# Nanobody edits against a cyanobacterial metal-binding protein

Target, a metal-binding protein from Cyanobacteriota: MAQHVLIVCEACGSDKKTPGDTPGKRLMRQLQVLHQQWPRRAELDLETTGCLCVCDRPCAIAFVGTHKPSFLFGDLSPETSAEDLLIAAELYLDKADGMVPAYDLPLPLRSRRIARIPAAP

Starting nanobody, numbered sequentially along its chain: QVQLQESGGGLVQAGGSLRLSCAASGITLSDYMVAWYRQTPGKQRERIAIIYYSGSIYYVDSVKGRFTISRDDAKNTMYLQMNSLIPEDTAVYYCNLYRIGGLRISDFWGRGTQVTVSS

Structure prediction before any mutation:
């Protein structure tokens, strides 16, 4: 188990008309394509969840790391966010305390971080 | 044909300085994030410095404050200024161009330059 995980909400943008191809699932697929090629892939797991409780701001993801604050992002495009998210993952991994300043994030992500959840004891 | 050529390595006394250069041809440097790696025998390559797309720079703790990565896109060249060298900095140093785009991760590597720091 890696000490860091990127969690993608698979239910993001779900409706009963297209239940098998949610925007969250499309984002995860792109992340998986990049992750397979990524030299640091052993340092970060990709996981899904059904809900991150931000249904009105799809797509949503969370960065979680051992002894680091967790960060929730929303309003992510399923078609264009995966590359920026992988760059943000590198920054999150590289910061020992996990505190990534907004100015270090890729520009499209800077306004889309919704929450910081302090590290668990 | 993409080629990366490191230069500036060699033997230096502890406490000294070196400036590594990496000239790129067949590729446009500004399309890439740039990094320096180093490798000692029997160990895996370690990324010691990177300039991300945003211009943000990261260094590993062992070189922070002593090494400075930079790029000159007009000259299609990247640099590593190494100050206050110690014997533990002895390694082969590699430049790396790194890109995430089009759902692909692309990178190119230089051939490496030896840096030896004598005590």
């Amino acid at each position: 188990m890696a000490q860091h995980v990127l969690i993608v909400c698979e239910a993001c943008g779900s409706d009963k008309k297209t239940p098998g191809d949610t925007p969250g699932k499309r984002l995860m697929r792109q992340l998986q394509v990049l992750h397979q090629q990524w030299p640091r892939r052993a340092e970060l797991d990709l996981e899904t969840t059904g809900c991150l409780c931000v249904c009105d701001r799809p797509c949503a993801i969370a960065f979680v790391g051992t002894h680091k604050p967790s960060f929730l992002f929303g309003d992510l495009s399923p078609e264009t966010s995966a590359e920026d998210l992988l760059i943000a993952a590198e920054l999150y991994l590289d910061k020992a305390d996990g505190m990534v300043p907004a100015y270090d994030l890729p520009l499209p992500l800077r306004s889309r971080r919704i929450a910081r959840i302090p590290a668990a004891p | 044909q993409v080629q990366l050529q490191e230069s500036g390595g060699g033997l230096v006394q502890a406490g000294g300085s070196l400036r590594l250069s990496c000239a790129a041809s067949g590729i446009t440097l500004s399309d890439y994030m740039v990094a320096w790696y180093r490798q000692t025998p029997g160990k895996q390559r370690e990324r010691i410095a990177i300039i991300y797309y945003s211009g943000s720079i990261y260094y590993v703790d062992s070189v922070k404050g002593r090494f400075t990565i930079s790029r000159d896109d007009a000259k299609n060249t990247m640099y590593l200024q190494m100050n206050s060298l110690i014997p533990e900095d002895t390694a082969v140093y590699y430049c790396n161009l790194y890109r995430i785009g089009g759902l692909r991760i692309s990178d190119f590597w230089g051939r490496g330059t030896q840096v030896t720091v004598s005590s």

All structures and binding outcomes here are computed predictions, not measurements.

## Trial 1: Y53K and L103F

Relative to the starting design, the binder with Y53K and L103F is predicted to bind worse. In CDR2, Y53 rests against target I87, whereas K53 forms a salt bridge with target E83. In CDR3, L103 lies against target Q30 and L34, and its backbone hydrogen bonds to Q37 and E83. F103 retains only the bond to Q37. The new charge pair apparently does not repay the lost packing, and the starting design remains the running best.

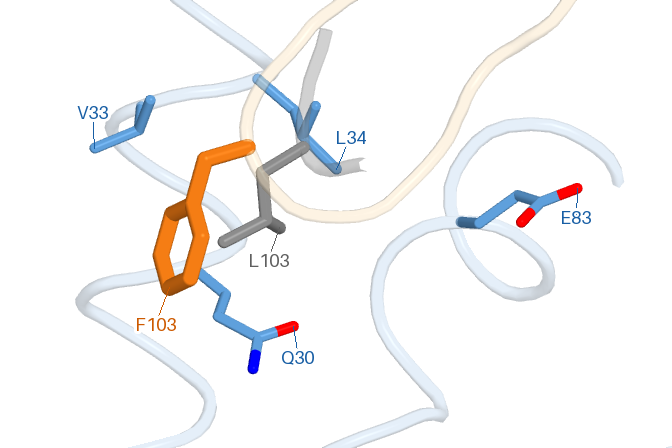
L103F near target Q30, V33, L34 and E83, with the old side chain gray, the new one orange and target residues blue. The close-ups each come from a single predicted structure, whose polar contacts are dashed; the text goes by what most predictions agree on, which may be fewer bonds.

## Trial 2: S54K and Y98F

Consider S54K with Y98F, a pair predicted to worsen binding greatly. CDR2 position 54 only grazes the target as either serine or lysine. In CDR3, Y98 packs against target E90 and hydrogen bonds to W38 and E90. Phenylalanine lacks the hydroxyl for those bonds and hardly reaches E90. Binder S56 also stops packing against target D104. The missing hydroxyl is a plausible cause, though the edits are not separated.

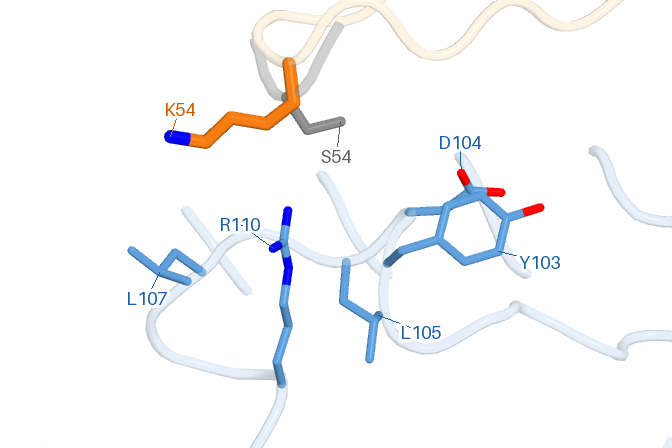
S54K beside target Y103, D104, L105, L107 and R110.

## Trial 3: Y52F and G102S

After Y52F and G102S, the binder is expected to bind far more loosely. Y52, in CDR2, packs against target E90 and L91 and hydrogen bonds to D94. F52 lies against I87 and L91 with no polar link. CDR3 position 102 keeps its backbone bond to target E83, so suspicion falls mainly on the tyrosine, whose ring and hydroxyl suit a patch that is partly hydrophobic and partly acidic.

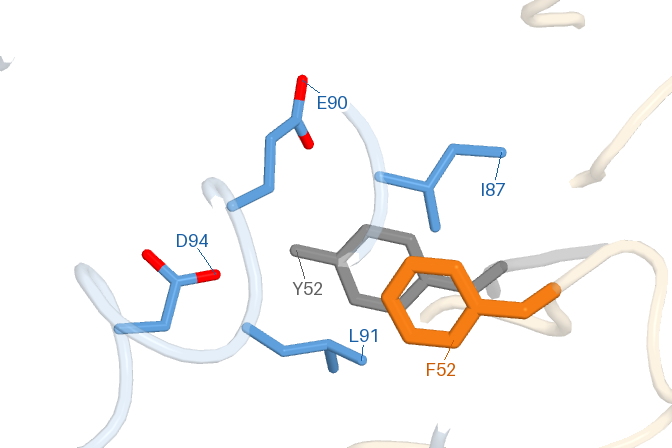
Y52F with target I87, E90, L91 and D94.

## Trial 4: Y98R and L103R

The Y98R and L103R variant shows greatly reduced predicted binding, and it docks in a different pose. R98 makes a salt bridge with target E90 in place of the tyrosine's packing and hydrogen bonds. R103 gives up the leucine's site at target Q30 and L34 and merely brushes D84 and P108. A long, charged side chain may be a poor match for that site.

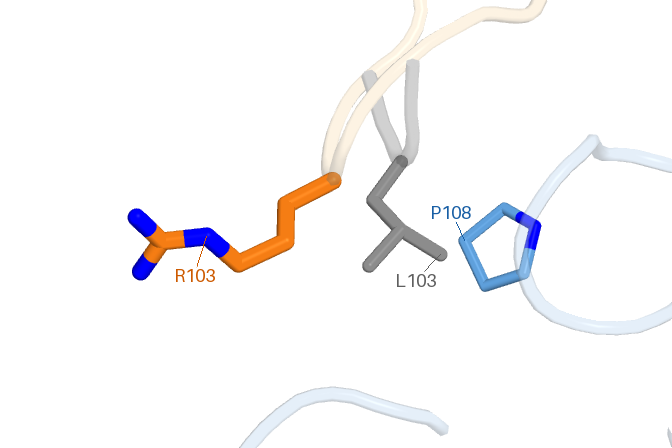
L103R near target P108, with the old binder laid onto the new pose.

## Trial 5: Y52H and I105S

Relative to the running best, the binder with Y52H and I105S is predicted to bind much worse. Y52 normally engages target E90, L91 and D94. I105, in CDR3, packs against target L34, Q37 and W38, with a backbone bond to Q37. The variant cannot be placed reliably on the target, so its contacts are unknown. Both replacements are smaller and more polar, which could undermine the packing of both loops.

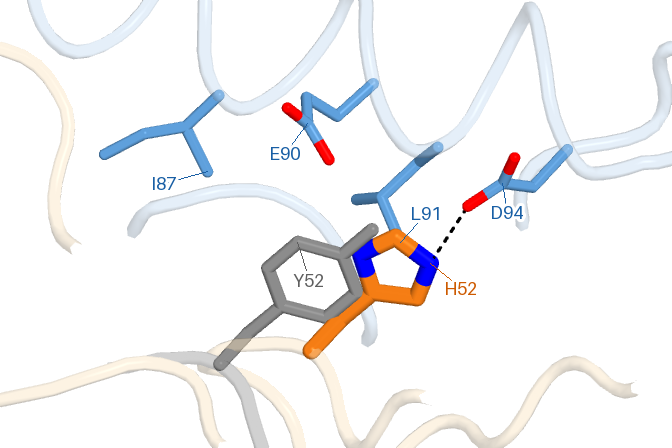
Y52H with target I87, E90, L91 and D94.

## Trial 6: S56K and I100N

Consider S56K with I100N, which is expected to weaken binding sharply. S56, in CDR2, touches and hydrogen bonds to target D104, while I100, in CDR3, nestles among target L34, E83 and L86. No dependable pose emerges for the variant. Putting a polar amide between two target leucines is plausibly costly, but the lysine may contribute too.

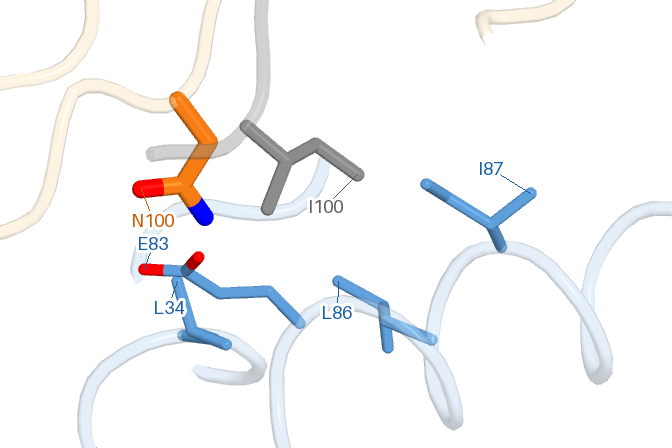
I100N near target L34, E83, L86 and I87, with the variant laid onto the earlier design's pose.

## Trial 7: Y53L and I105M

After Y53L and I105M, the binder is predicted to bind much more loosely. L53 makes no lasting contact, where the tyrosine reaches target I87. M105 keeps the isoleucine's contacts with target Q37 and W38 but loses L34. Binder Y52 and Y98 also cease packing against target E90. Both replacements are hydrophobic, which suggests that shape and reach matter here as well.

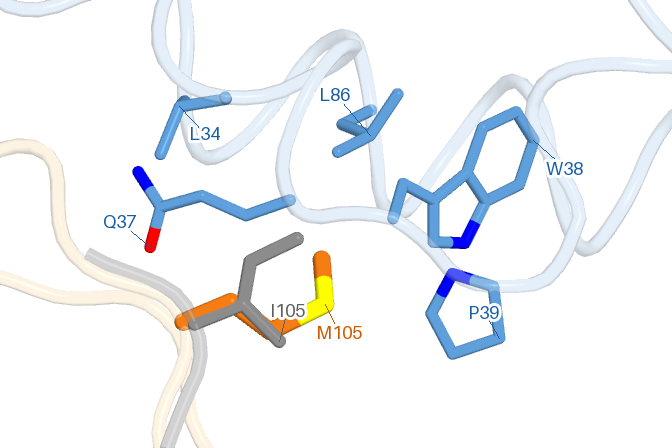
I105M with target L34, Q37, W38, P39 and L86.

## Trial 8: Y53S and Y58E

The Y53S and Y58E variant shows reduced binding in the prediction. The short S53 scarcely reaches target I87. In CDR2, Y58 rests on target D94. E58 keeps that contact and adds packing and a salt bridge with K95, but brings its negative charge close to target D104. Repulsion there, the lost ring at 53, or both may outweigh the gain.

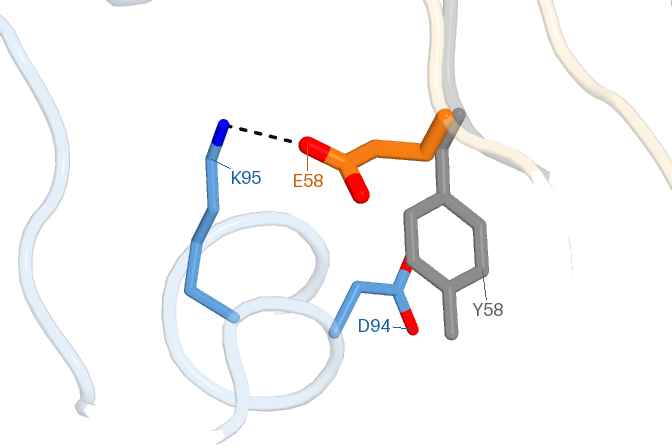
Y58E beside target D94 and K95.

## Trial 9: G101K and G102N

Relative to the running best, the binder with G101K and G102N is predicted to bind better, and both CDR3 edits are carried forward. The contacts do not explain why: position 101 still only skims target E83, and N102 makes the same backbone bond to it as the glycine. Replacing glycines might stiffen the loop, and a lysine might benefit from the acidic surroundings.

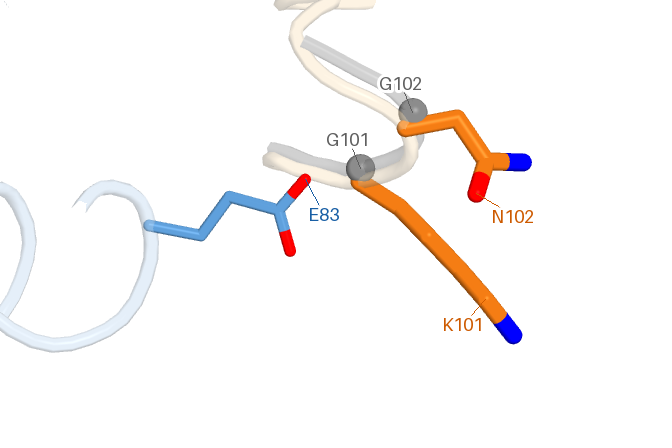
G101K and G102N next to target E83.

## Trial 10: Y58R and Y98R

Consider Y58R with Y98R, a pair predicted to worsen binding. R58 trades the tyrosine's packing on target D94 for a salt bridge with D104, though it sits near the positive K95. R98 pairs with target E90 but loses the tyrosine's packing there and its bond to W38. Binder I100 also loses target L86, and binder I105 loses target L34. The salt bridges seem not to compensate for a less snug CDR3.

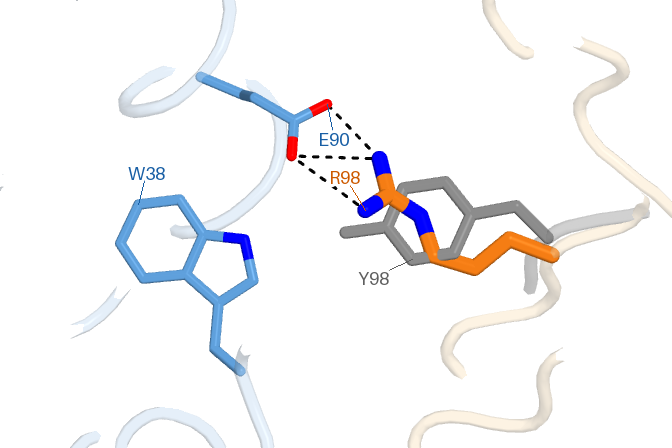
Y98R with target W38 and E90.

## Trial 11: V34M and Y58R

After V34M and Y58R, the binder is expected to bind more loosely. CDR1 position 34 has no stable target contact before or after. This time R58 hydrogen bonds to the backbone of target D94, replacing the tyrosine's packing, and forms no salt bridge. The binder's framework residue R47 loses its salt bridge with target E90. That loss may matter, but it cannot be assigned to either edit.

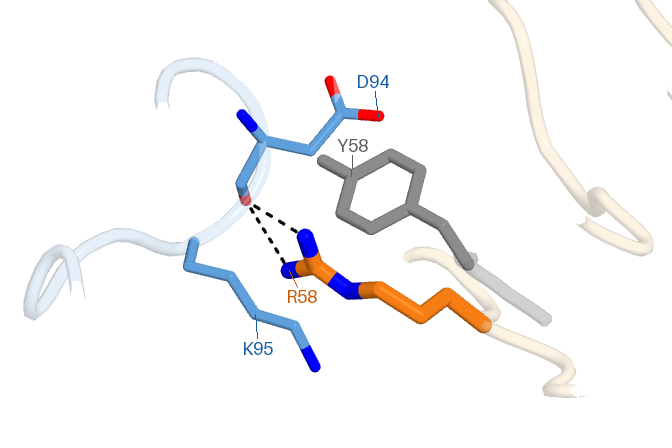
Y58R beside target D94 and K95.

## Trial 12: S56L and Y58R

The S56L and Y58R variant shows improved predicted binding and becomes the running best. L56 gives up the serine's hydrogen bond to target D104 but packs against both D104 and L91. R58 leaves target D94 for a salt bridge with D104, and binder Y52 now hydrogen bonds to target E90. Since Y58R also appears in two variants predicted to be weaker, its value seems to depend on context. Here leucine may cover the hydrophobic L91 while arginine takes over as the polar partner of D104.

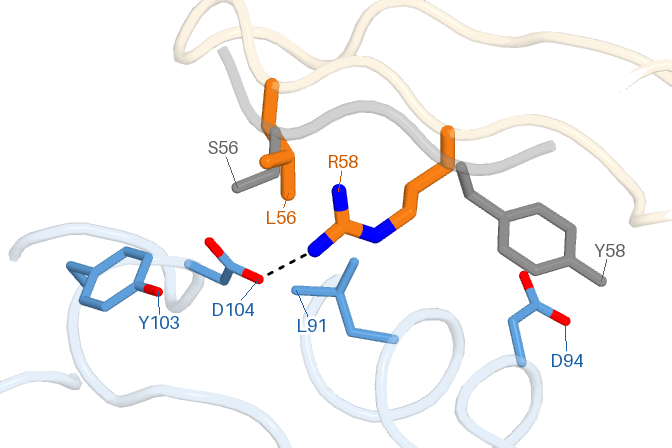
S56L and Y58R with target L91, D94, Y103 and D104.

## Trial 13: Y98R and L103N

Relative to the running best, the binder with Y98R and L103N is predicted to bind far worse. R98 again replaces the tyrosine's packing and hydrogen bond at target E90 with a salt bridge. N103 preserves the backbone bonds to target Q37 and E83 but not the leucine's packing on Q30 and L34. Binder Y52 loses target I87 and switches its hydrogen bond from E90 to D94. Polar links alone appear insufficient to hold CDR3 well.

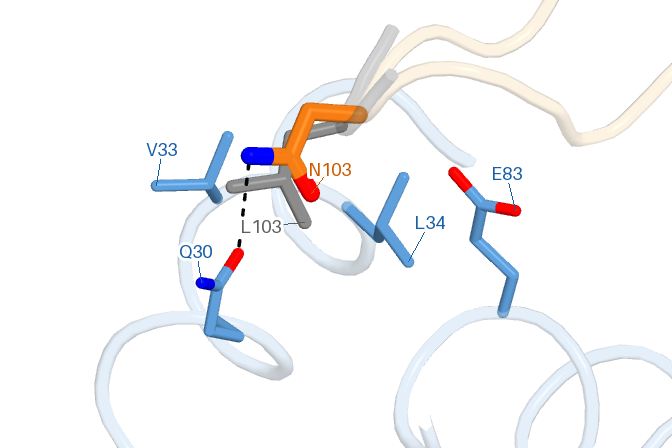
L103N with target Q30, V33, L34 and E83.

## Trial 14: Y52V and L56N

Consider Y52V with L56N, which is expected to worsen binding greatly. Y52 packs on target I87 and L91 and bonds to E90, whereas the small V52 makes no consistent contact. N56 hydrogen bonds to target D104 but lacks the leucine's packing on L91 and D104. Binder R47 also loses its salt bridge to target E90. Neither edited position now covers L91, a plausible reason for the decline.

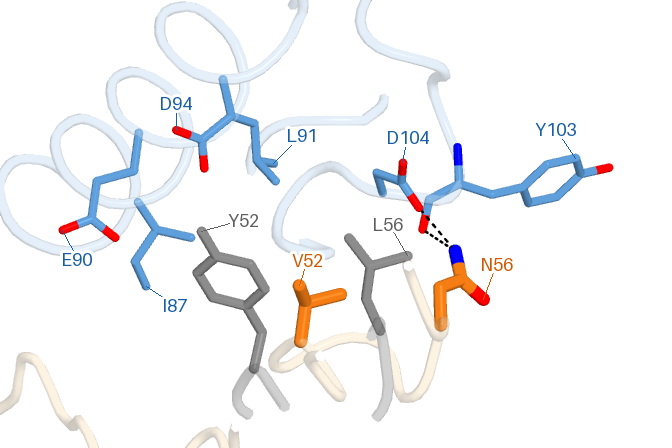
Y52V and L56N with target I87, E90, L91, D94, Y103 and D104.

## Trial 15: L56N and L103Q

After L56N and L103Q, the binder is predicted to bind much more loosely. N56 loses target L91 and makes only glancing contact with D104. Q103 keeps the backbone bonds and the packing on target Q30, but loses L34. Binder Y52 no longer hydrogen bonds to target E90. Each edit swaps a leucine facing a target leucine for an amide, so lost hydrophobic contact is a reasonable explanation.

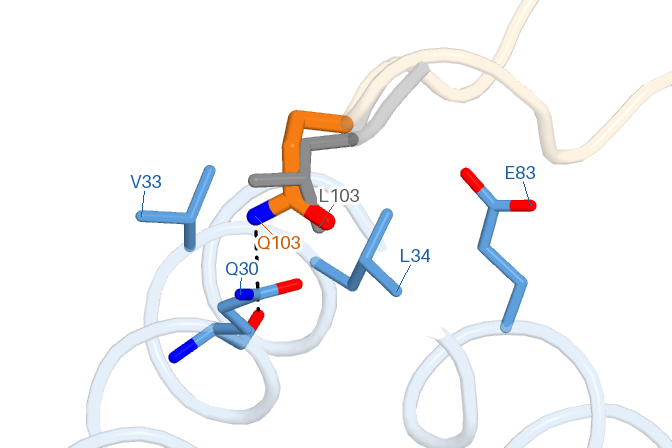
L103Q with target Q30, V33, L34 and E83.

## Trial 16: Y53T and I105L

The Y53T and I105L variant shows sharply reduced binding in the prediction. T53 fails to maintain the tyrosine's contact with target I87. L105, like the earlier methionine, holds target Q37 and W38 but misses L34, and binder Y52 loses its bond to target E90. Isoleucine's branch near the backbone may be what reaches L34, although both of these variants also change Y53.

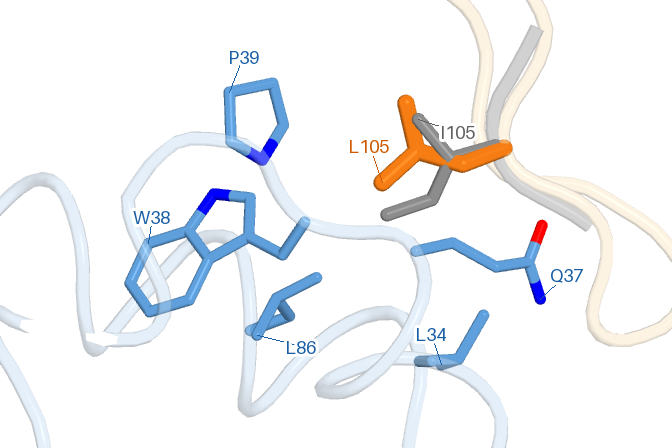
I105L with target L34, Q37, W38, P39 and L86.

## Trial 17: L29I and D107E

Relative to the running best, the binder with L29I and D107E is predicted to bind better, and both edits are kept. CDR1 position 29 makes no regular target contact as either residue. In CDR3, D107 has none either, and the longer E107 just brushes target P39. So little change at the interface leaves the gain unexplained, though an effect on loop shape is possible.

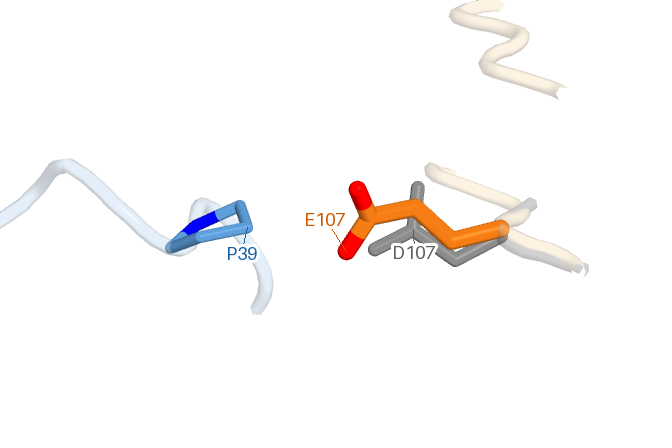
D107E near target P39.

## Trial 18: Y52L and L103F

Consider Y52L with L103F, a pair predicted to weaken binding greatly. L52 packs on target L91 and D104, giving up the tyrosine's contact with I87 and its bond to E90. Binder L56 shifts from target L91 to target Y103, and binder R47 loses its salt bridge with target E90. Unlike in trial 1, F103 keeps the leucine's packing and backbone bonds, so the disturbance around position 52 is the likelier cause.

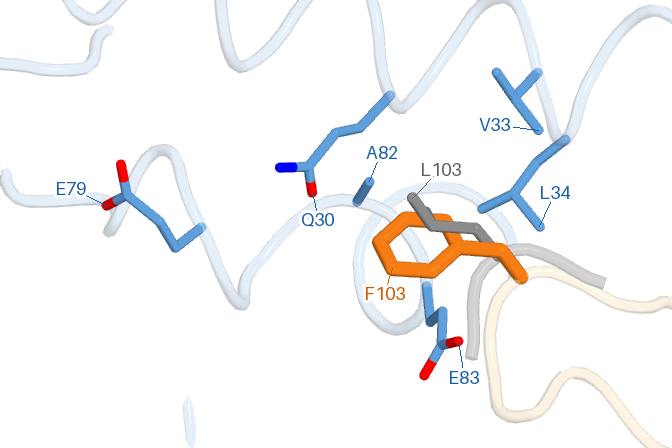
L103F with target Q30, V33, L34, E79, A82 and E83.

## The best design

The best design overall comes from trial 17 and carries L29I, S56L, Y58R, G101K, G102N and D107E. It is predicted to bind far better than the starting nanobody, with a confidently modelled interface.

Final sequence: QVQLQESGGGLVQAGGSLRLSCAASGITISDYMVAWYRQTPGKQRERIAIIYYSGLIRYVDSVKGRFTISRDDAKNTMYLQMNSLIPEDTAVYYCNLYRIKNLRISEFWGRGTQVTVSS

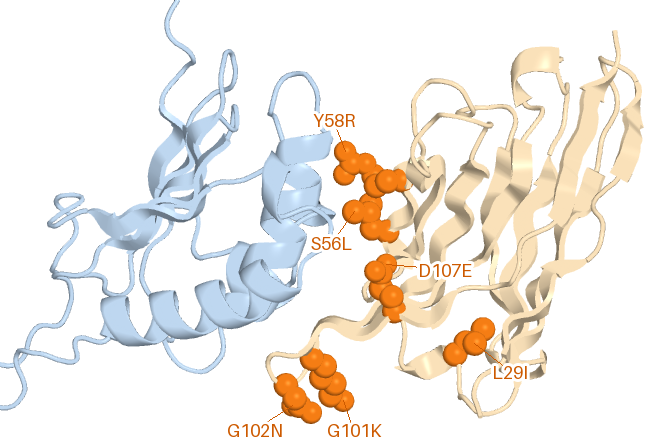
The whole final complex, with the target pale blue, the binder pale orange and side chains that differ from the start as orange spheres.

## What this target wants from a binder

The predictions favor hydrophobic packing across the target's helices, with polar partners for the acidic residues among them. Because every trial pairs two edits, preferences at single positions are inferences.

In CDR3, they favor branched aliphatic side chains at binder I100, L103 and I105, which surround target L34 and extend to Q30, W38 and L86. The loop's backbone bonds to target Q37 and E83, and binder Y98 links W38 and E90 through hydrogen bonds. Binder K101 and N102 are favored over the glycines, as are I29 and E107 over their predecessors, for reasons the contacts do not reveal.

In CDR2, the predictions favor tyrosines at 52 and 53 to cover target I87 and L91, with the Y52 hydroxyl reaching E90. Binder L56 with R58 suits target L91 and D104. Framework R47, never edited, pairs with target E90 and D94 despite lying near target R40.

They argue against trading packing for a salt bridge at binder positions 53 or 98, removing the hydroxyl at 52 or 98, and putting polar side chains at 100, 103 or 105. Even conservative swaps warrant caution, since every variant that changes binder Y52, Y53, Y98, I100, L103 or I105 is predicted to bind worse.